# A nanobody against an archaeal STAS domain

The starting design is a nanobody (VHH) that sits against the helices of a STAS domain-containing protein from Archaea. Residues are numbered sequentially along each chain, not by an antibody scheme.

Target: MEIKTIGDVKVAVIVPRFDSRTAEEVETAFTALIEKGTKRLLCDFSMTKYISSAGLRVLLSTAKKLQKSGGPLVLCSLSPNVREVFEIAGLTPLFTIYDSVGRALKDLEWKDNKTECRAKCIISSW

Starting nanobody: DVQLQASGGGSVQAGGSLRLSCVASQNTSNFISMGWYRQVPGSQRERVALIVGDFTDYAGSVEGRFTISRDNAKNSIYLQMNNLKPEDSAVYYCRAGLSGAYWGQGTQVTVSS

Backbone model:
Amino acid sequence: MEIKTIGDVKVAVIVPRFDSRTAEEVETAFTALIEKGTKRLLCDFSMTKYISSAGLRVLLSTAKKLQKSGGPLVLCSLSPNVREVFEIAGLTPLFTIYDSVGRALKDLEWKDNKTECRAKCIISSW
Amino acid sequence: DVQLQASGGGSVQAGGSLRLSCVASQNTSNFISMGWYRQVPGSQRERVALIVGDFTDYAGSVEGRFTISRDNAKNSIYLQMNNLKPEDSAVYYCRAGLSGAYWGQGTQVTVSS
Repeated sequence: MEIKTIGDVKVAVIVPRFDSRTAEEVETAFTALIEKGTKRLLCDFSMTKYISSAGLRVLLSTAKKLQKSGGPLVLCSLSPNVREVFEIAGLTPLFTIYDSVGRALKDLEWKDNKTECRAKCIISSW
Repeated sequence: DVQLQASGGGSVQAGGSLRLSCVASQNTSNFISMGWYRQVPGSQRERVALIVGDFTDYAGSVEGRFTISRDNAKNSIYLQMNNLKPEDSAVYYCRAGLSGAYWGQGTQVTVSS
């Protein structure tokens, strides 16, 4: 599984089949990232063609671990078939889902720039 | 098609316990997810408990008091409800995800103070 770093965001490119055969490997990788201090994890499903309940369980347990360290689990680029599995399972409301990696990163970058600007403005007024 | 039959509702005084059952027409190990929802007249149906594989999760208002479990040998899921409060009064529905979303018929839970 490919993992990219963009700013303080880890972008995990999810495997083509996220099922019982791959779930443990993905879960191990996510656990390691969180233990090393990752707070923002973006799951890129652009290559993912199939997800099972085993894959959904990993996403849910990962989201719960991230909740403790302060950041939501963010998903992007779900195919219609993969999104349908989330909807059938009733899990769509539990995640923040973007249409693309670019949309997700832009939203996070915009918030960071706005926060940094406010801090600089306060300091400059001294 | 999947048939779900919920049962075990009834009336109980505050602090009491009830155990809800949901029997499926096929092996519950085949389901993507299962869960319990509840609805009070005039409100939206809310999720109470979720089970996906070995992962369980609960609404904050019931955490520590309710336990979802699964028995695949009986094609069933359960909701053990302890320390019941009047605000837990609702119609309870089971839900399963397989090829689509399937709902059981509701079972009424009434908690009197």

The nanobody's CDR2 lays Leu50, Val52 and Phe55 over a patch around the target's Leu60, while its Asp54 and Asp57 form salt bridges with the target's Arg57 and Lys64. From CDR1, Ile32 and Ser33 meet the target around Ala89, whose backbone accepts hydrogen bonds from Ser33 and from Arg95 of CDR3. Framework Arg47 rests on target Leu94.

Every structure here is a prediction, and every effect on binding is computed from those models, not measured. Each variant adds mutations to the best design so far, the incumbent, and is compared with it.

## CDR3 and the helix bearing Ile88

The first variant combines p.Thr56Gln, p.Arg95Met and p.Gly100Met. Arg95 hydrogen-bonds to the target backbone at Glu87, Ile88 and Ala89, while Thr56 grazes target Lys64 and Gly100 grazes target Ile88. The set is predicted to improve binding and becomes the incumbent. Met95 gives up the hydrogen bonds, Gln56 has no lasting contact, and Met100 remains marginal. The nanobody's Val52 gains target Leu91, but the contacts do not clearly explain the improvement.

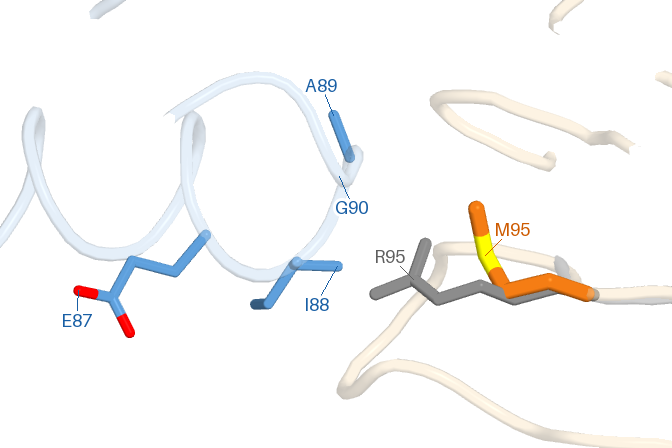
The p.Arg95Met site beside target Glu87, Ile88, Ala89 and Gly90, with the old side chain gray, the new one orange and the target blue. Here and below, any dashes link polar atoms that lie close in one sampled model; the text counts only contacts that most of the models share.

## CDR2 over the Leu60 patch

Next come p.Ile32Thr, p.Val52Tyr and p.Phe55Pro. Ile32 now lies loosely near target Val85 and Ala89, Val52 nestles among target Ser53, Leu56, Arg57, Leu60 and Leu91, and Phe55 covers target Arg57, Leu60, Ser61 and Lys64. The variant ranks far lower, with no reliable placement on the target. Tyrosine may overfill the valine's site, and proline both removes an aromatic face and constrains the loop.

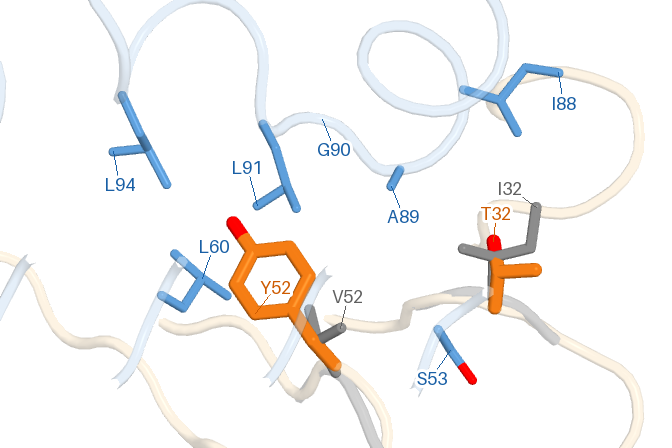
Mutations p.Val52Tyr and p.Ile32Thr laid onto the earlier pose, near target Ser53, Leu60, Ala89 and Leu91.

With p.Val52Trp, p.Ser99Phe and p.Ala101Leu, the same valine changes along with two CDR3 residues that only brush target Ile88. Predicted binding is severely impaired, and the model finds no convincing arrangement. A site suited to valine probably cannot hold an indole, although the CDR3 mutations may contribute.

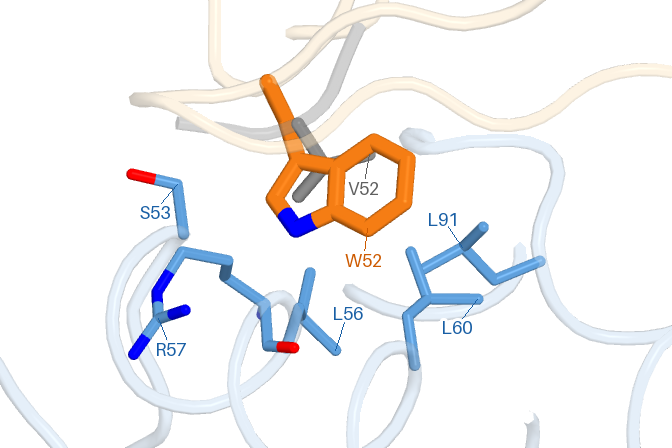
Mutation p.Val52Trp laid onto the earlier pose, among target Leu56, Arg57, Leu60 and Leu91.

Another variant takes p.Phe55Leu, p.Ser99Ala and p.Met100Val, replacing the ring over target Leu60 and two residues at the fringe of target Ile88. It ranks much lower and cannot be docked with confidence. Leucine is still hydrophobic, which suggests that the breadth and flatness of the ring matter.

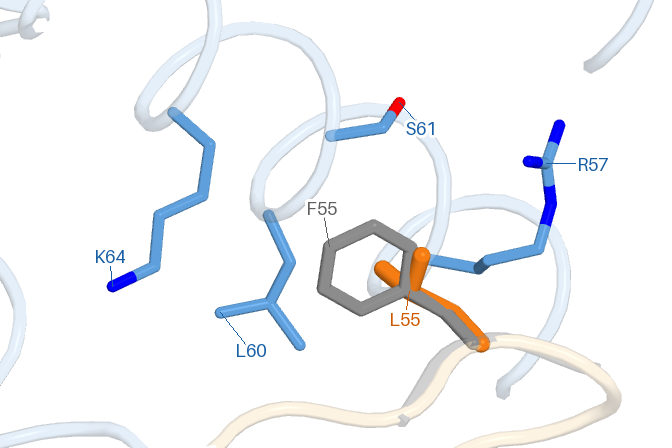
Mutation p.Phe55Leu laid onto the earlier pose, facing target Arg57, Leu60, Ser61 and Lys64.

## The rim at Arg57 and Lys64

The mutations p.Asp54Glu and p.Asp57Glu lengthen the partners of target Arg57 and Lys64, and p.Ser99Leu enlarges a residue skimming target Ile88. Together they are predicted to impair binding greatly. The nanobody shifts: Glu54 pairs with target Lys64, Glu57 has no steady partner, and Leu99 reaches target Ser52 and Val85. Keeping the charges evidently does not guarantee keeping the geometry.

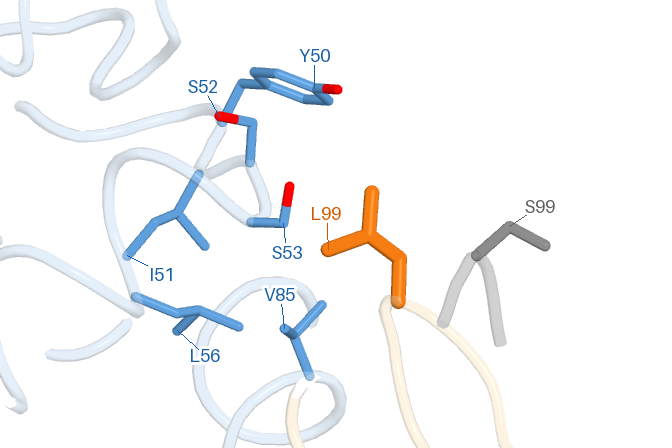
Mutation p.Ser99Leu near target Ser52, Leu56 and Val85, with the old binder laid onto the new pose.

In the variant with p.Asp57Leu, p.Ser99Arg and p.Met100Ser, the changes fall on the partner of target Lys64 and on two light contacts with target Ile88. The ranking drops steeply. In a displaced pose, Leu57 meets target Pro93 and Leu94, and Arg99 hydrogen-bonds to the backbone of target Ile51. These contacts apparently fail to compensate for lost packing by the nanobody's Ser33, Arg47 and Val52.

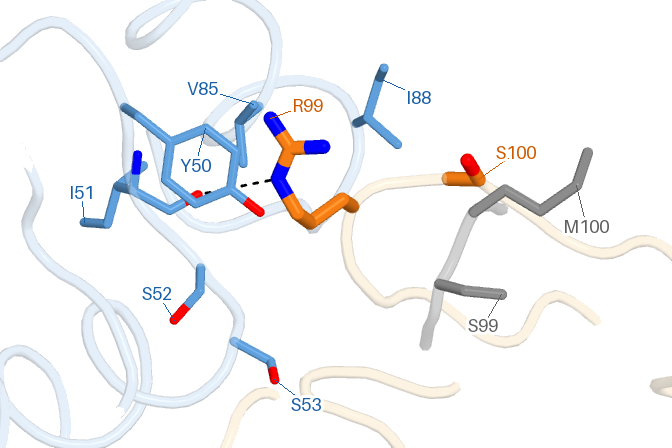
Mutations p.Ser99Arg and p.Met100Ser near target Tyr50, Ile51, Val85 and Ile88, with the old binder laid onto the new pose.

The set p.Phe55Asp, p.Asp57Tyr and p.Ala101Ile alters the aromatic cover of target Leu60, the salt bridge to target Lys64 and a faint contact with target Ile88. It ranks far below the incumbent, and no dependable pose emerges. Despite the basic residues nearby, a carboxylate is probably a poor cover for a leucine.

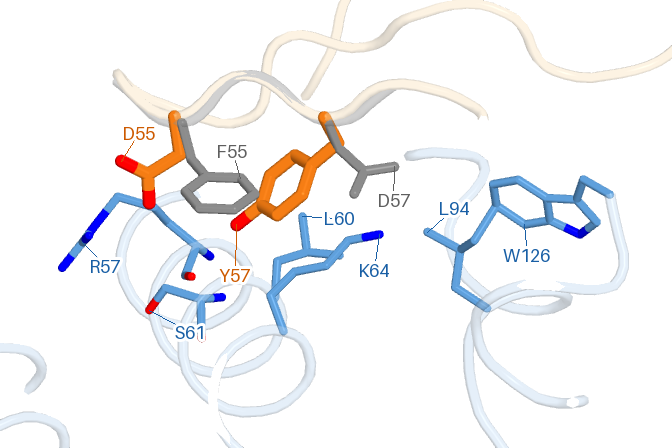
Mutations p.Phe55Asp and p.Asp57Tyr laid onto the earlier pose, near target Arg57, Leu60, Lys64 and Trp126.

## The loops around Ala89 and Ser53

Ser33 hydrogen-bonds to target Ala89, Val52 sits against the target's leucines, and Leu98 lightly meets target Ile88. Changing them with p.Ser33Gln, p.Val52Asn and p.Leu98Asp is predicted to impair binding. The nanobody adopts another pose, with Gln33 hydrogen-bonded to target Pro93 and Thr96, and Asn52 against target Pro72. The new polar side chains seem ill matched to the original, largely nonpolar site.

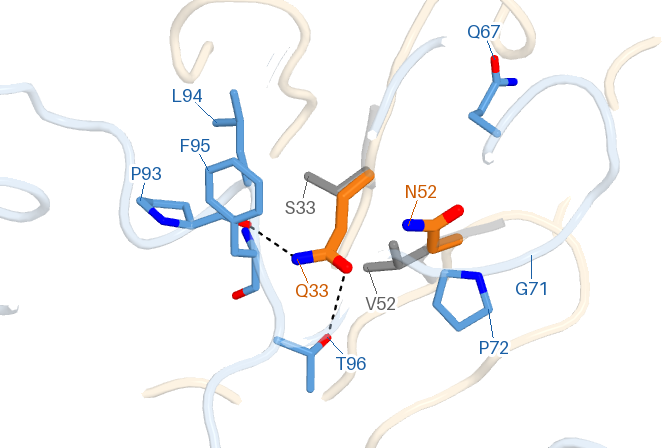
Mutations p.Val52Asn and p.Ser33Gln near target Pro72, Pro93, Leu94 and Thr96, with the old binder laid onto the new pose.

The following variant carries p.Phe55Met at the Leu60 patch, plus p.Gly97Asp and p.Leu98Phe, where the old residues skim target Ile88. It ranks much lower and docks differently. Met55 retains target Leu60, Ser61 and Lys64 but loses Arg57, while Phe98 settles against target Ser53, Leu56, Ala89 and Leu91. The new ring may compete for the surface that the nanobody's Val52 occupied.

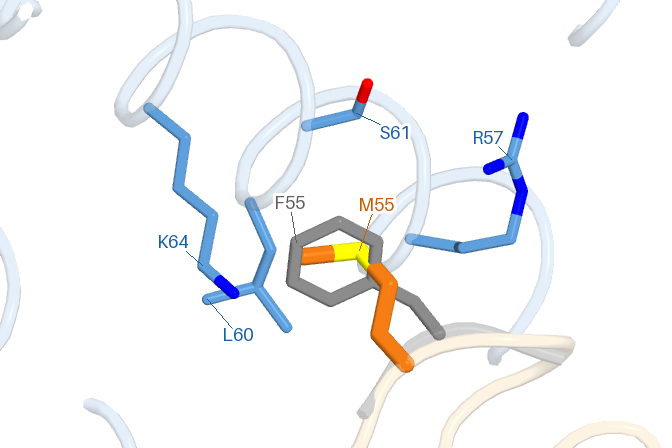
Mutation p.Phe55Met beside target Arg57, Leu60, Ser61 and Lys64.

With p.Ile32Leu, p.Ser33Val and p.Ser99Leu, the mutations affect a loose contact near target Val85, the hydrogen bond to target Ala89 and the fringe of target Ile88. A large loss of binding is predicted. The pose slides, Leu32 moves to target Ile51, Ser52 and Leu56, and the nanobody's Tyr37 bonds to the Ala89 backbone instead. Valine lacks serine's hydroxyl, which plausibly helps hold the loop in register.

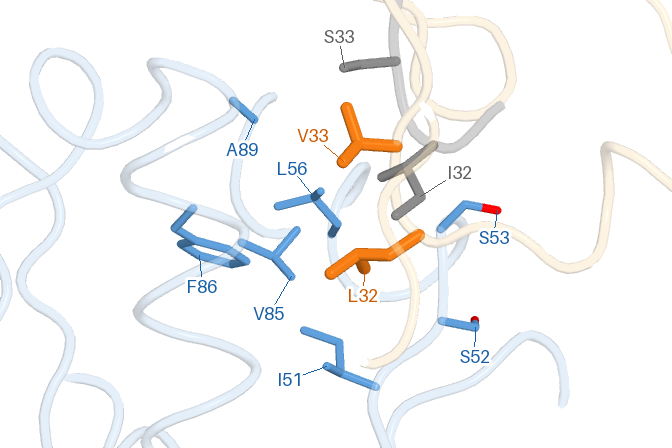
Mutations p.Ile32Leu and p.Ser33Val near target Ile51, Leu56, Val85 and Ala89.

Then p.Gly53Asp, p.Met95Arg and p.Gly97Ala replace residues with only slight contacts: Gly53 with target Ser53, Met95 with target Ile88 and Ala89, and Gly97 with target Ile88. This variant ranks higher and takes over as incumbent. Asp53 forms a salt bridge with target Arg57, the restored Arg95 hydrogen-bonds to the backbone of target Ile88 and Ala89, and Ala97 rests against Ile88. Each addition suits its partner chemically, but their shares cannot be separated.

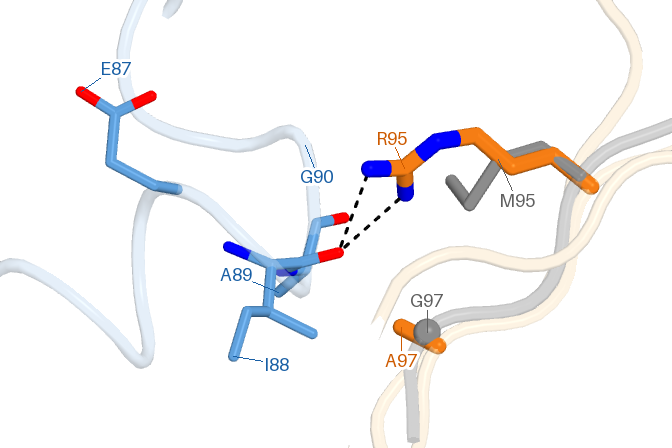
Mutations p.Met95Arg and p.Gly97Ala beside target Glu87, Ile88, Ala89 and Gly90.

## The edge at Leu94 and Trp126

The next variant brings p.Met34Ile, p.Asp57Leu and p.Ser99Arg. Met34 has no stable target contact, Ser99 grazes target Ile88, and Asp57 now only brushes target Lys64, Leu94 and Trp126. The combination is predicted to improve binding and is carried forward. Leu57 lies against target Leu60 and Trp126, while Ile34 stays off the target, Arg99 remains peripheral and Arg95 loses its bond to target Ala89. The same mutations at 57 and 99 appeared in a much poorer variant earlier, so context matters. Perhaps leucine suits the site once the aspartate has no salt bridge to give up.

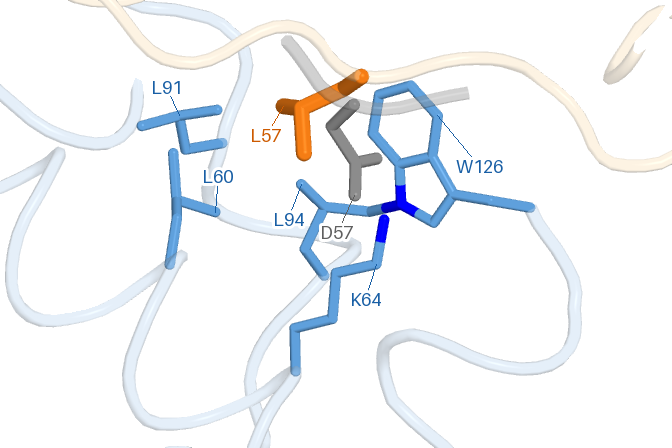
Mutation p.Asp57Leu among target Leu60, Lys64, Leu94 and Trp126.

That leucine changes in the variant with p.Phe31Gln, p.Ile32Thr and p.Leu57Tyr. Phe31 skims target Ser53, and Ile32 now sits firmly on target Val85 and Ala89. The result ranks far lower. Tyr57 trades target Leu60 and Trp126 for Leu94, Thr32 makes only weak contacts, and the nanobody's Phe55 loses target Lys64. Looser nonpolar packing on both flanks is a likely cause.

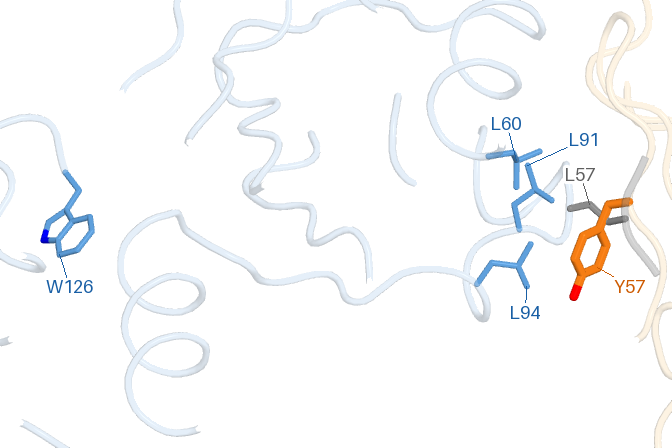
Mutation p.Leu57Tyr near target Leu60, Leu91, Leu94 and Trp126.

The mutations p.Asp54Thr, p.Leu57Lys and p.Arg99Tyr act on a salt bridge to target Arg57, the contact with target Leu60 and Trp126, and the margin of target Ile88. Predicted binding falls sharply as the nanobody shifts. Thr54 merely grazes target Lys64, Lys57 lies on target Leu94 and Trp126, and Tyr99 bonds to the backbone of target Ser53. Removing an acid and adding a base probably suits this positively charged face poorly.

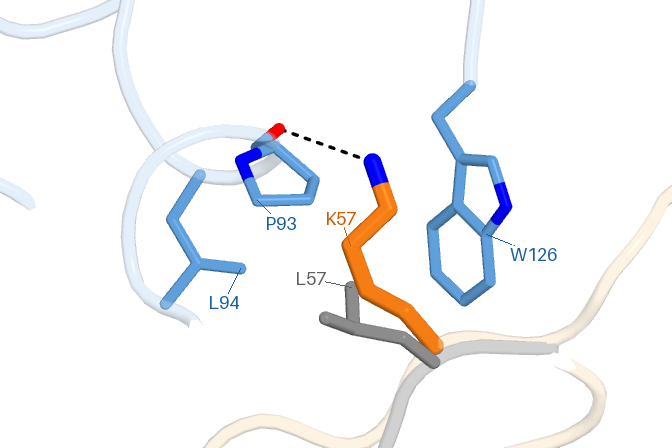
Mutation p.Leu57Lys near target Pro93, Leu94 and Trp126, with the old binder laid onto the new pose.

Ser33, the hydrogen-bond donor to target Ala89, changes next through p.Ser33Asn, alongside p.Tyr58Lys and p.Ala59Gly, where the old residues lightly touch target Trp126. The variant ranks much lower, and its placement is uncertain. Asparagine can donate a hydrogen bond but may be too large here, and the other mutations could unsettle CDR2.

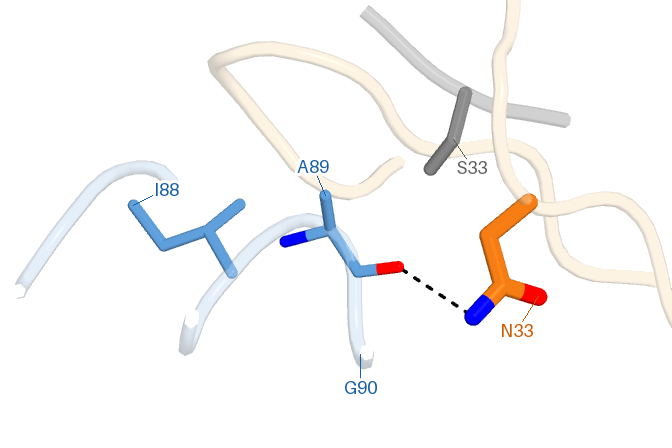
Mutation p.Ser33Asn beside target Ile88, Ala89 and Gly90.

In p.Phe55Ala, p.Tyr58Trp and p.Arg95Asn, the affected contacts are the ring over target Leu60, a slight touch on target Trp126 and the hydrogen bond to target Ile88. These are predicted to impair binding heavily. The pose moves, Ala55 keeps only target Arg57, and Asn95 loses steady contact. Trp58 finds target Ile122, which apparently cannot make up for uncovering the central patch.

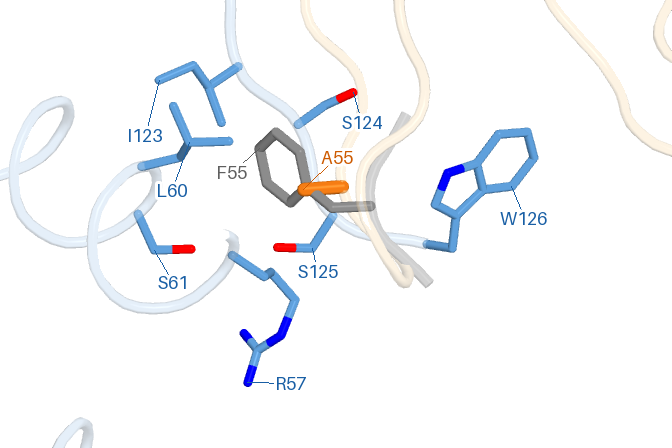
Mutation p.Phe55Ala with target Arg57, Leu60, Ser61 and Trp126.

## The flank at Val85

A further variant joins p.Tyr58Gln, p.Arg95Tyr and p.Arg99Met. Tyr58 borders target Trp126, Arg95 bonds to the backbone of target Ile88, and Arg99 grazes that isoleucine. It falls far down the ranking. Tyr95 preserves the hydrogen bond, but the nanobody slides, bringing Met99 onto target Ser52, Ser53 and Val85. The accompanying loss of the original packing by the nanobody's Ile32, Ser33 and Val52 may account for the drop.

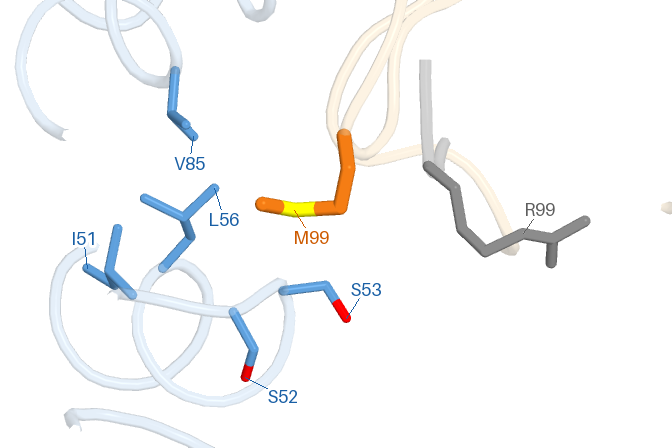
Mutation p.Arg99Met near target Ser52, Ser53 and Val85, with the old binder laid onto the new pose.

The combination p.Phe31Val, p.Ile32Val and p.Ala59Asp changes a light contact with target Ser53, the packing against target Val85 and Ala89, and a light contact with target Trp126. Predicted binding is essentially unchanged, and the incumbent stays. Val32 keeps target Ala89 but not Val85, Val31 remains marginal, Asp59 has no lasting partner, and Leu57 loses target Trp126. These edges seem to tolerate modest trimming.

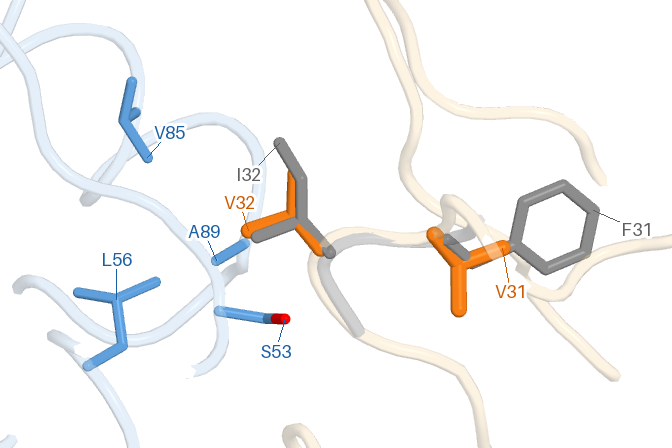
Mutations p.Ile32Val and p.Phe31Val near target Ser53, Leu56, Val85 and Ala89.

## The whole interface

The best design carries p.Met34Ile, p.Gly53Asp, p.Thr56Gln, p.Asp57Leu, p.Gly97Ala, p.Ser99Arg and p.Gly100Met, with Arg95 restored. It ranks far higher than the start, and its interface is predicted with confidence.

Final nanobody: DVQLQASGGGSVQAGGSLRLSCVASQNTSNFISIGWYRQVPGSQRERVALIVDDFQLYAGSVEGRFTISRDNAKNSIYLQMNNLKPEDSAVYYCRAALRMAYWGQGTQVTVSS

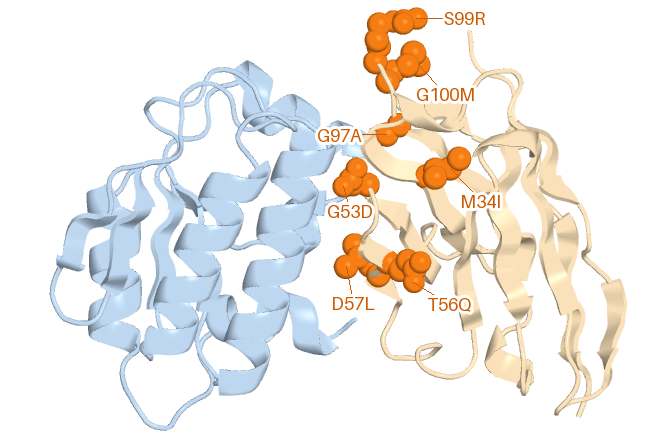
The final complex, with the target pale blue, the binder pale orange and side chains that differ from the start as orange spheres.

Because mutations always came in groups, preferences at single positions are inferences. The predictions favor a nonpolar CDR2 core over target Leu60: compact valine at binder position 52, phenylalanine at 55 and, in the final context, leucine at 57 reaching target Trp126. The nanobody's framework extends that edge through Arg47 and a backbone hydrogen bond from Gly60. Aspartates at binder positions 53 and 54 complement target Arg57.

Around target Ile88 and Ala89, the predictions favor a branched aliphatic residue at binder position 32, serine at 33 and alanine at 97. Arginine at 95 supplies a backbone hydrogen bond, although methionine also featured in an improved design. They disfavor bulky or polar residues at 52, every tested replacement of Ser33, Asp54 or Phe55, and new peripheral contacts that come at the price of displacing the core.